# Mutating an antibody Fv against acylphosphatase

The target is acylphosphatase from Pseudomonadota: MVTRCFKITLGKVQGVFFRDSTKRKAADFDVLGSAINLANGSVEVIAQGSESGVNELLKWLQVGPEMAVVERVDEVAISDDLEFNDFTIG

The starting Fv, numbered sequentially along each chain: VH: EVQLVESGGGLVQPGGSLRLSCAASGFKKPIKVMHWVRQAPGKGLEWVARINTDTGDTRYADSVKGRFTISADTSKNTAYLQMNSLRAEDTAVYYCAKFTLNINGTPSSVWGQGTLVTVSS VL: DIQMTQSPSSLSASVGDRVTITCRASQDLLLAGRYYLAWYQQKPGKAPKLLIYWADKLQSGVPSRFSGSGSGTDFTLTISSLQPEDFATYYCQQGLYEEHTFGQGTKVEIK

Predicted structure:
Amino acid sequence: MVTRCFKITLGKVQGVFFRDSTKRKAADFDVLGSAINLANGSVEVIAQGSESGVNELLKWLQVGPEMAVVERVDEVAISDDLEFNDFTIG
Amino acid sequence: EVQLVESGGGLVQPGGSLRLSCAASGFKKPIKVMHWVRQAPGKGLEWVARINTDTGDTRYADSVKGRFTISADTSKNTAYLQMNSLRAEDTAVYYCAKFTLNINGTPSSVWGQGTLVTVSS
Amino acid sequence: DIQMTQSPSSLSASVGDRVTITCRASQDLLLAGRYYLAWYQQKPGKAPKLLIYWADKLQSGVPSRFSGSGSGTDFTLTISSLQPEDFATYYCQQGLYEEHTFGQGTKVEIK
């Protein structure tokens, strides 16, 4: 069980539902966490699950949904004290 | 009832070593992340180290890197702090703590009562 | 590391007074839509006791005269009507990224 945090820099997001798509993909990989729009226009994704499940989600985050333009995915070290019961959008 | 109990504190000379233990009981699951936090006499709280028992990852405050080693025995639900090359400034009450930051529920913060380490000639 | 700066370092107040303690973080504490900031009370010879989590959520069993507020980098602990049992040192805490760090503490003394 690992917990990882990613900051997604997007180029264009019109009609792409990035956070909702992330939640759906997280479910495919049994990953809990959150996807939150930040004030600077990036998306914060916290992923908690098996190492393989989180890695698969990270792989998908490099591309995102069809309409998205993902410019960069940065990883930020995050506390392992976080616990999630669901994957939430905000 | 969840409980953390520290042991192993005492008087030691500068340059000496001590090993602290933190035994956890009453938790429904084995402890994944355990922290050590210390408090010198009349001073504030200083985070010292933590271990993630699932990944083996360890982190240390700059003030103790290279001298202290945190470890765990998951079969005993116990964390340890091996303190080597002790200095007078390491004199403190050492707490172990578990922080649980439940995003969808109520966070918790469990602390032991602390164990005193005195480093003095 | 995130630096946590508390103000004041100490204060003296009378029973019934409103007391305000501030905490400033060196960076924004927003994570997963919440401010990852806690307040602790510590009495002499005792382990710290959690009062406030997520910046403004009152821990169970803590009197309602305690409240937390703030956002971004600036946070406040307020005691609306100071009681004799509130003599203690108060700490803010973050553990957002790699290490937990504490403010230096605020000692509250009752006149």
């Amino acid at each position: 069980m690992v917990t990882r945090c990613f900051k997604i820099t997007l180029g264009k997001v019109q009609g792409v539902f990035f956070r909702d798509s992330t939640k759906r993909k997280a479910a495919d990989f049994d990953v809990l966490g959150s996807a939150i729009n930040l004030a600077n226009g990036s998306v914060e994704v916290i992923a908690q699950g098996s190492e393989s499940g989180v890695n698969e989600l990270l792989k998908w985050l490099q591309v995102g949904p069809e309409m998205a333009v993902v410019e960069r995915v940065d990883e930020v070290a995050i506390s392992d004290d976080l616990e999630f019961n669901d994957f939430t959008i905000g | 009832e969840v409980q953390l109990v520290e042991s192993g504190g005492g008087l030691v000379q500068p340059g000496g070593s001590l090993r602290l233990s933190c035994a956890a009981s009453g938790f429904k699951k084995p402890i994944k992340v355990m922290h050590w936090v210390r408090q010198a006499p009349g001073k504030g709280l200083e985070w010292v180290a933590r271990i993630n028992t699932d990944t083996g990852d360890t982190r240390y405050a700059d003030s103790v890197k290279g001298r202290f080693t945190i470890s765990a025995d998951t079969s005993k639900n116990t964390a340890y702090l091996q303190m080597n090359s002790l200095r007078a400034e390491d004199t403190a009450v050492y707490y172990c703590a578990k922080f649980t930051l439940n995003i969808n529920g109520t966070p918790s913060s469990v602390w032991g009562q602390g164990t005193l380490v005195t480093v003095s000639s | 590391d995130i630096q946590m700066t508390q103000s004041p370092s100490s204060l003296s107040a009378s029973v019934g007074d409103r007391v305000t303690i501030t905490c400033r973080a060196s960076q924004d504490l927003l994570l997963a839509g919440r401010y990852y900031l806690a307040w602790y009370q510590q009495k002499p010879g005792k382990a710290p006791k959690l009062l406030i989590y997520w910046a403004d959520k009152l821990q169970s069993g803590v009197p309602s005269r305690f409240s937390g507020s703030g956002s971004g980098t600036d946070f406040t602990l307020t005691i609306s009507s100071l009681q004799p049992e509130d003599f203690a040192t108060y700490y803010c805490q973050q553990g957002l990224y790699e290490e937990h760090t504490f403010g230096q503490g605020t000692k509250v003394e009752i006149k």

All structures and binding effects here are predictions, not measurements, and may be mistaken.

## Round 1: heavy V33Y and K98R, light L31I

Problem: Do larger residues in CDR-H1 and CDR-H3 help, alongside a differently branched one in CDR-L1?

Solution: The mutant ranks lower than the start, which remains the parent. Heavy Y33 reaches target D81 as well as D80, but light I31 loses target I78, and heavy L101 and I103 both lose target L82. Reduced hydrophobic packing may be the cost.

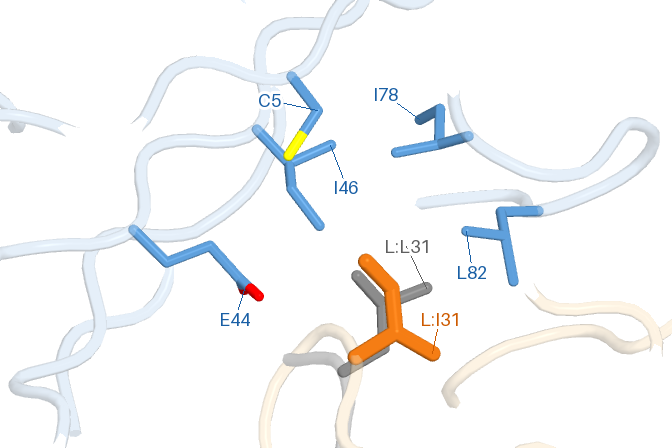
Light L31I near target I46 and I78, with the old side chain gray, the new one orange and target residues blue. The close-ups each come from a single predicted structure, whose polar contacts are dashed; the description keeps to bonds found in a majority of the models.

## Round 2: heavy M34W and I103M

Problem: What do a CDR-H1 tryptophan and a CDR-H3 methionine bring?

Solution: The pair outperforms in silico and becomes the parent. Flexible heavy M103 keeps its backbone hydrogen bond to target E83 and now lies against all of L82, E83 and F84. Heavy K98 gains a salt bridge to target E83. Heavy W34 has no lasting target contact, though it could act indirectly.

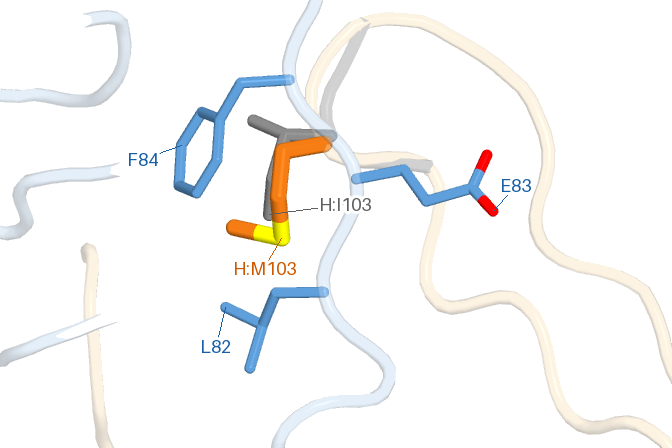
Heavy I103M beside target L82, E83 and F84.

## Round 3: light G33R, G95V and E98A

Problem: What if CDR-L1 gains an arginine while CDR-L3 gains a valine and sheds an acid?

Solution: The set scores above the parent and is carried forward. Where glycine only grazed target I36, light R33 rests against it and hydrogen-bonds to the target N37 backbone. Light V95 and A98 merely brush target S79. The more positive charge may also suit this acidic surface.

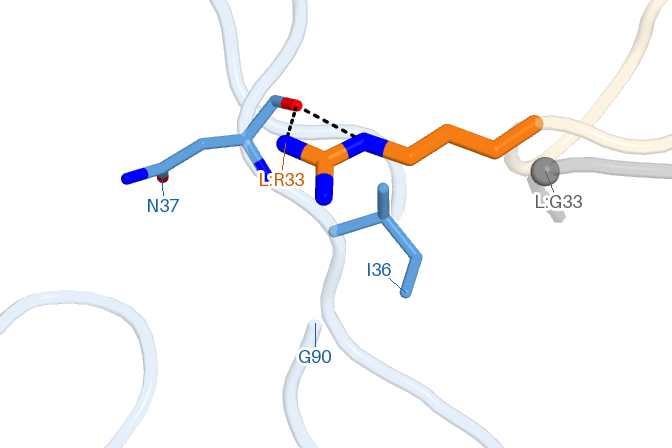
Light G33R with target I36, N37 and G90.

## Round 4: heavy N104Q, light D56S

Problem: Does a longer CDR-H3 amide matter, together with a CDR-L2 serine?

Solution: The result is about level, so the parent stays. Heavy Q104 adds packing against target F84 but gives up a hydrogen bond to the D86 backbone, plausibly an even trade. Neither residue at light 56 engages the target steadily.

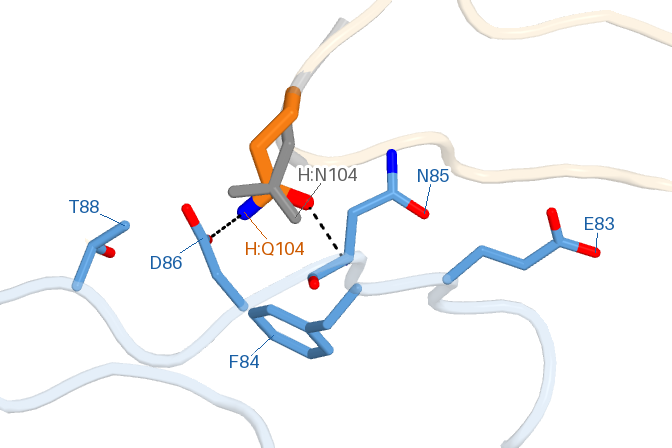
Heavy N104Q near target F84, N85 and D86.

## Round 5: heavy R50L and M103V

Problem: Can leucine replace the CDR-H2 arginine while a CDR-H3 side chain shrinks?

Solution: The pair is computed to be unfavorable and is dropped. Leucine cannot reproduce the salt bridge from heavy R50 to target D80. Heavy V103 keeps its backbone bond and still meets target F84, but no longer covers L82 or E83. Either loss could be responsible.

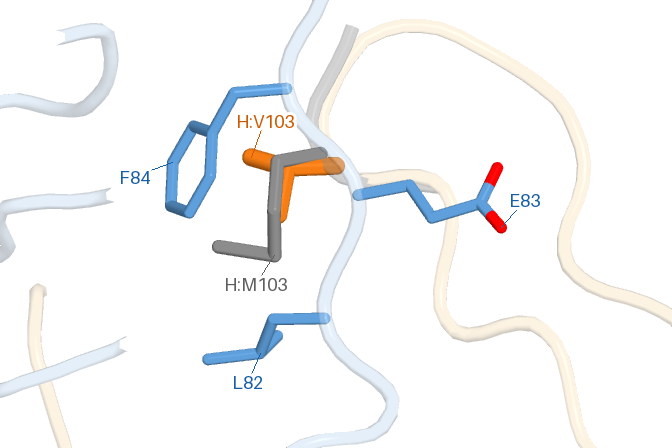
Heavy M103V against target L82, E83 and F84.

## Round 6: heavy L101T, light A32H

Problem: How do a small polar residue in CDR-H3 and a ring in CDR-L1 fare?

Solution: They score far below the parent and are discarded. Heavy T101 retains its backbone bonds but stops packing against target D81, as does heavy H35. Light H32 adds contacts across target S34, I36 and E44 to I46. More contacts need not help: burying a polar ring may cost more than it returns.

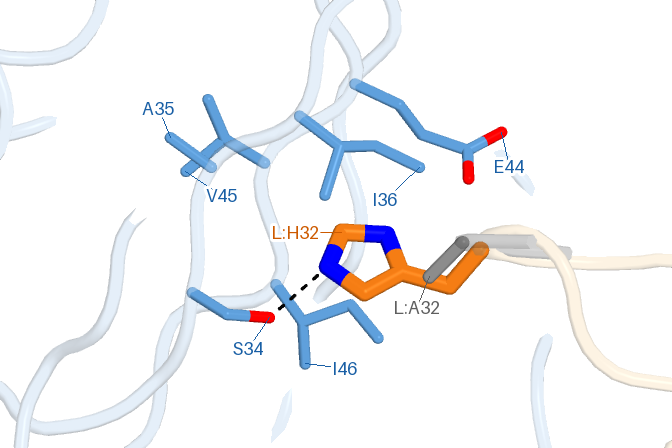
Light A32H among target S34, I36, E44 and I46.

## Round 7: heavy N104Q, light V95G

Problem: What happens when the CDR-H3 glutamine accompanies a return to glycine in CDR-L3?

Solution: The ranking hardly moves, and the parent is retained. Heavy Q104 again exchanges a bond to target D86 for contact with F84. Light 95 only skims target S79 either way, suggesting that valine contributed little in round 3.

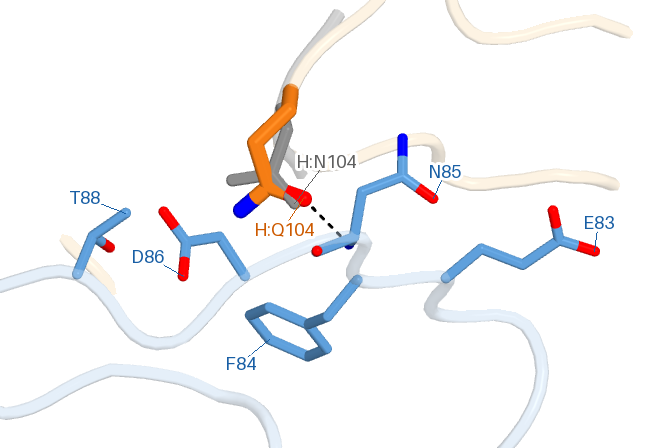
Heavy N104Q alongside target F84, N85 and D86.

## Round 8: heavy H35N and N52H, light L96N

Problem: Can CDR-H1 and CDR-H2 swap histidine and asparagine while a CDR-L3 leucine turns polar?

Solution: The mutant ranks far lower and is set aside. In the parent, heavy H35 and N52 hydrogen-bond to target D81 and D80 respectively, and light L96 pairs backbones with target S79. Those bonds may need precise geometry, but the mutant cannot be placed reliably, so its contacts are unknown.

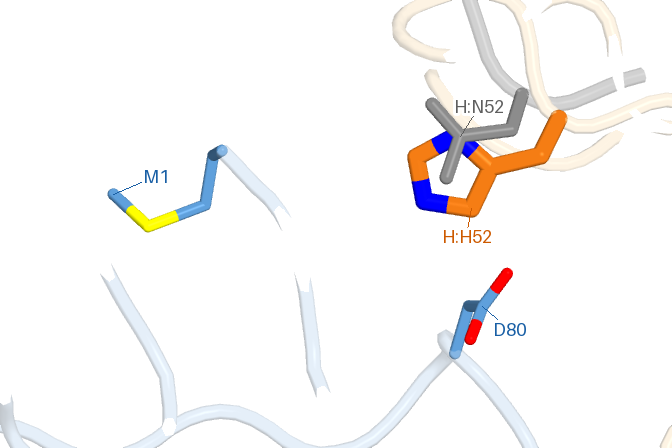
Heavy N52H with target M1 and D80.

## Round 9: heavy L101Y, light L96E

Problem: What about an aromatic in CDR-H3 and an acid in CDR-L3?

Solution: They underperform badly in silico, leaving the parent in place. Both positions keep their contacts, yet heavy K98 loses its salt bridge to target E83, and heavy V33 loses target D81. Tyrosine's bulk may disturb its neighbours, or the target's nearby acids may repel glutamate.

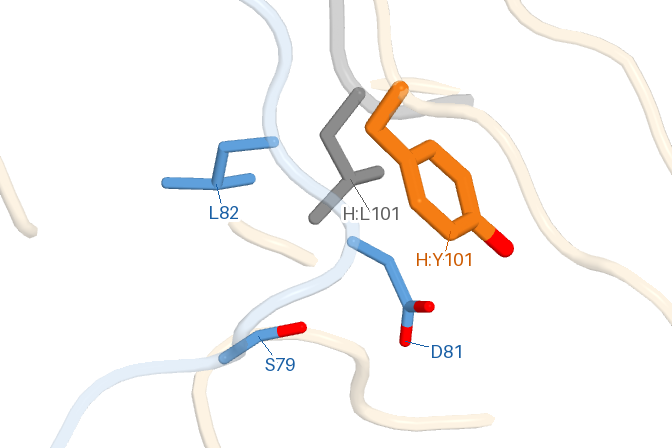
Heavy L101Y beside target S79, D81 and L82.

## Round 10: heavy D54Q, T55S and N104T

Problem: Do polar substitutions in CDR-H2 and CDR-H3 make a difference?

Solution: The trio scores below the parent and is not kept. Heavy Q54 gains a bond to the target M1 backbone, while heavy S55 loses only marginal contact. Heavy T104 still bonds to target N85 but forfeits packing there and the bonds to the N85 and D86 backbone, perhaps through shorter reach.

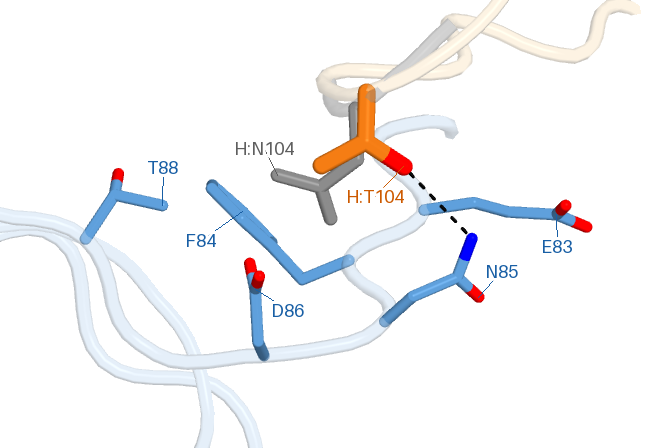
Heavy N104T near target N85 and D86.

## Round 11: heavy N104Q, light Y36M

Problem: How does the CDR-H3 glutamine fare with methionine replacing a CDR-L1 tyrosine?

Solution: The combination is computed to be favorable and becomes the parent. Heavy Q104 now lies along target F84, N85 and D86 while keeping both backbone bonds. Light M36 scarcely meets the target, but light L31 trades target C5 and E44 for I46, and light R33 bonds to the target G90 backbone, despite nearing positive R19. Since earlier N104Q pairs were neutral, Y36M may help by letting the loops settle.

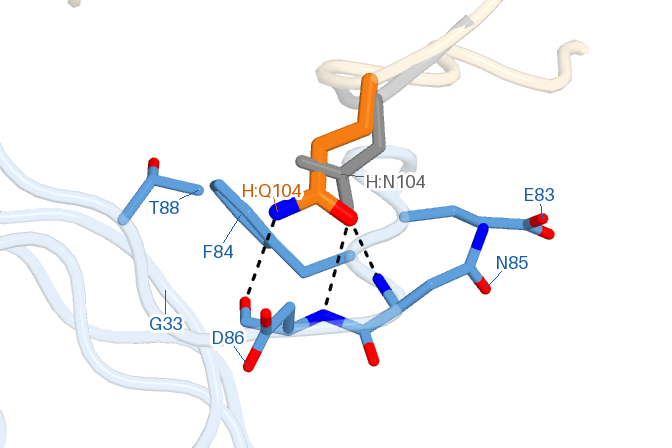
Heavy N104Q next to target F84, N85 and D86.

## Round 12: heavy V33P and N52S

Problem: What follows from proline in CDR-H1 and serine in CDR-H2?

Solution: The mutant roughly ties with the parent, which stays. Heavy P33 covers target D80 and D81 as valine did. Heavy S52 loses packing against target D80 but preserves the hydrogen bond, possibly the more important job.

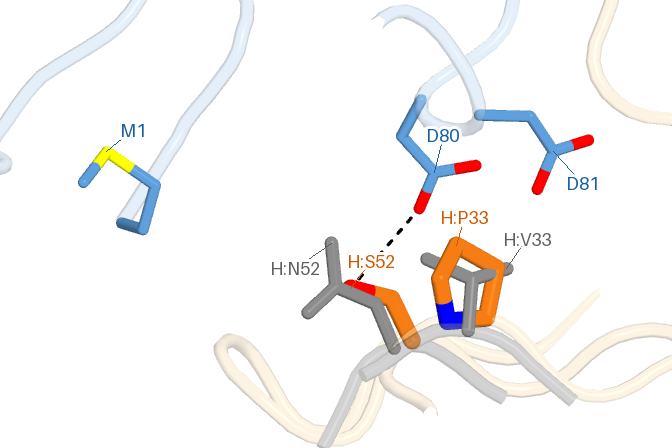
Heavy V33P and N52S around target D80 and D81.

## Round 13: heavy L101M and Q104N

Problem: How does CDR-H3 respond to another methionine and a shorter amide?

Solution: The pair is computed to be neutral and is not adopted. Heavy M101 reproduces leucine's contacts with target D81, L82 and E83. Heavy N104 packs less widely but keeps both backbone bonds, again suggesting that either amide serves.

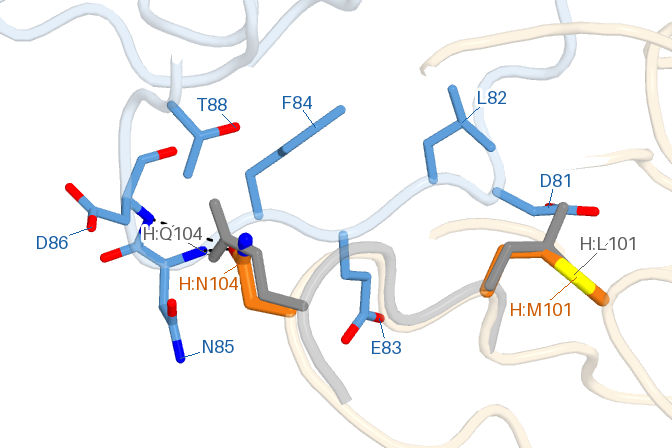
Heavy Q104N and L101M along target D81 to D86.

## Round 14: heavy K32Y, V33R and R50S

Problem: What if arginine moves from CDR-H2 to CDR-H1, next to a new tyrosine?

Solution: The design ranks about the same, and the parent stands. Heavy S50 loses the salt bridge to target D80, but heavy R33 supplies one, apparently compensating in a way round 5 did not. Heavy Y32 settles against target M1 as heavy D54 leaves it.

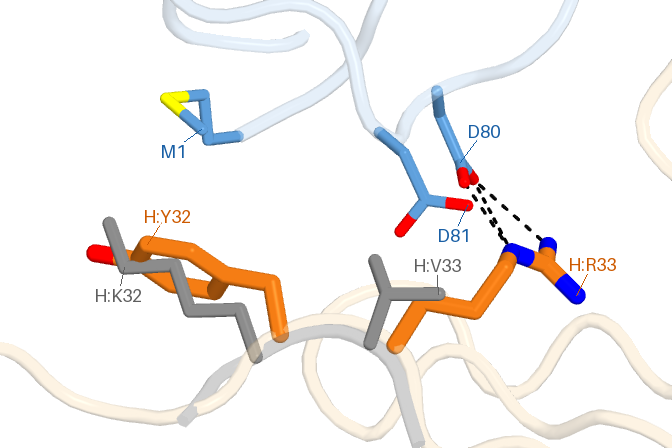
Heavy V33R and K32Y with target M1, D80 and D81.

## Round 15: heavy D54S and T55K, light R33K

Problem: Does a more positive CDR-H2 help, with lysine replacing the CDR-L1 arginine?

Solution: The set performs on par in silico and is left behind. Heavy K55 gains a salt bridge to target E51, and heavy S54 replaces packing against target M1 with a hydrogen bond. Light K33 touches target I36 and G90 but lacks arginine's bonds to the backbone. Gains and losses may cancel.

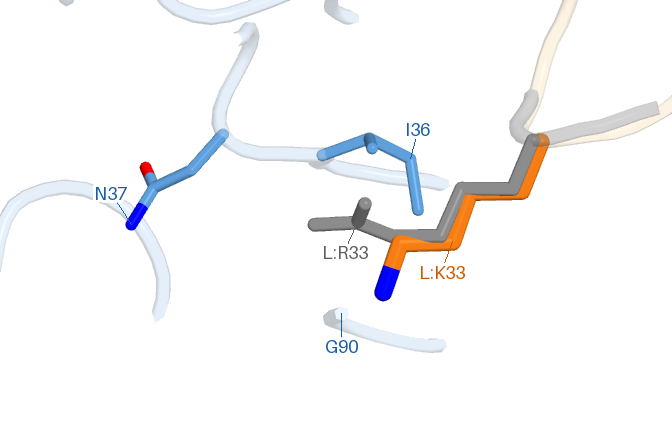
Light R33K beside target I36, N37 and G90.

## The final design

The best design comes from round 11 and ranks far higher than the start, with a confidently predicted interface. It carries heavy M34W, I103M and N104Q, and light G33R, Y36M, G95V and E98A.

Its sequence: VH: EVQLVESGGGLVQPGGSLRLSCAASGFKKPIKVWHWVRQAPGKGLEWVARINTDTGDTRYADSVKGRFTISADTSKNTAYLQMNSLRAEDTAVYYCAKFTLNMQGTPSSVWGQGTLVTVSS VL: DIQMTQSPSSLSASVGDRVTITCRASQDLLLARRYMLAWYQQKPGKAPKLLIYWADKLQSGVPSRFSGSGSGTDFTLTISSLQPEDFATYYCQQVLYAEHTFGQGTKVEIK

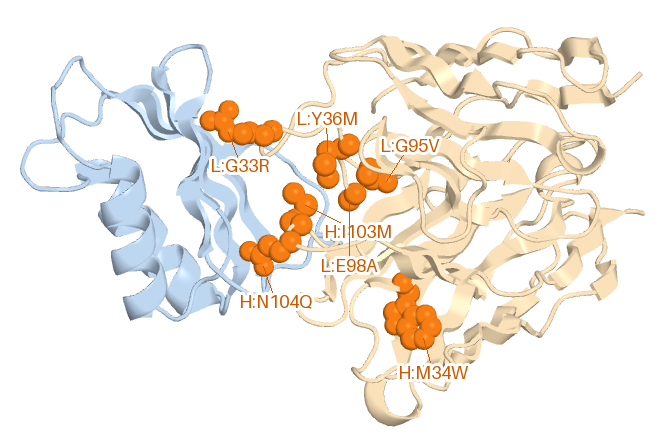
The final complex, with the target pale blue, the binder pale orange and side chains changed from the start as orange spheres.

## What this target wants

The predictions favor a binder that follows the target loop from S79 to D86, pairing backbones through light 96 and heavy 101 and 103. The loop's acids want partners: an arginine at heavy 50 or 33 and a small hydrogen-bonding residue at heavy 52 for target D80, heavy H35 and light H100 for target D81, and heavy K98 for target E83.

Around target L82 and F84, the favored side chains are nonpolar: leucine or methionine at heavy 101 and methionine at heavy 103. An amide at heavy 104 reaches the adjoining target backbone, while a long basic residue at light 33 covers target I36.

Because mutations came in groups, individual blame is uncertain. Still, the predictions favor avoiding threonine or tyrosine at heavy 101, short branched residues at heavy 103 and 104, bulk at light 32, glutamate or asparagine at light 96, and any change that leaves target D80 without a positive partner.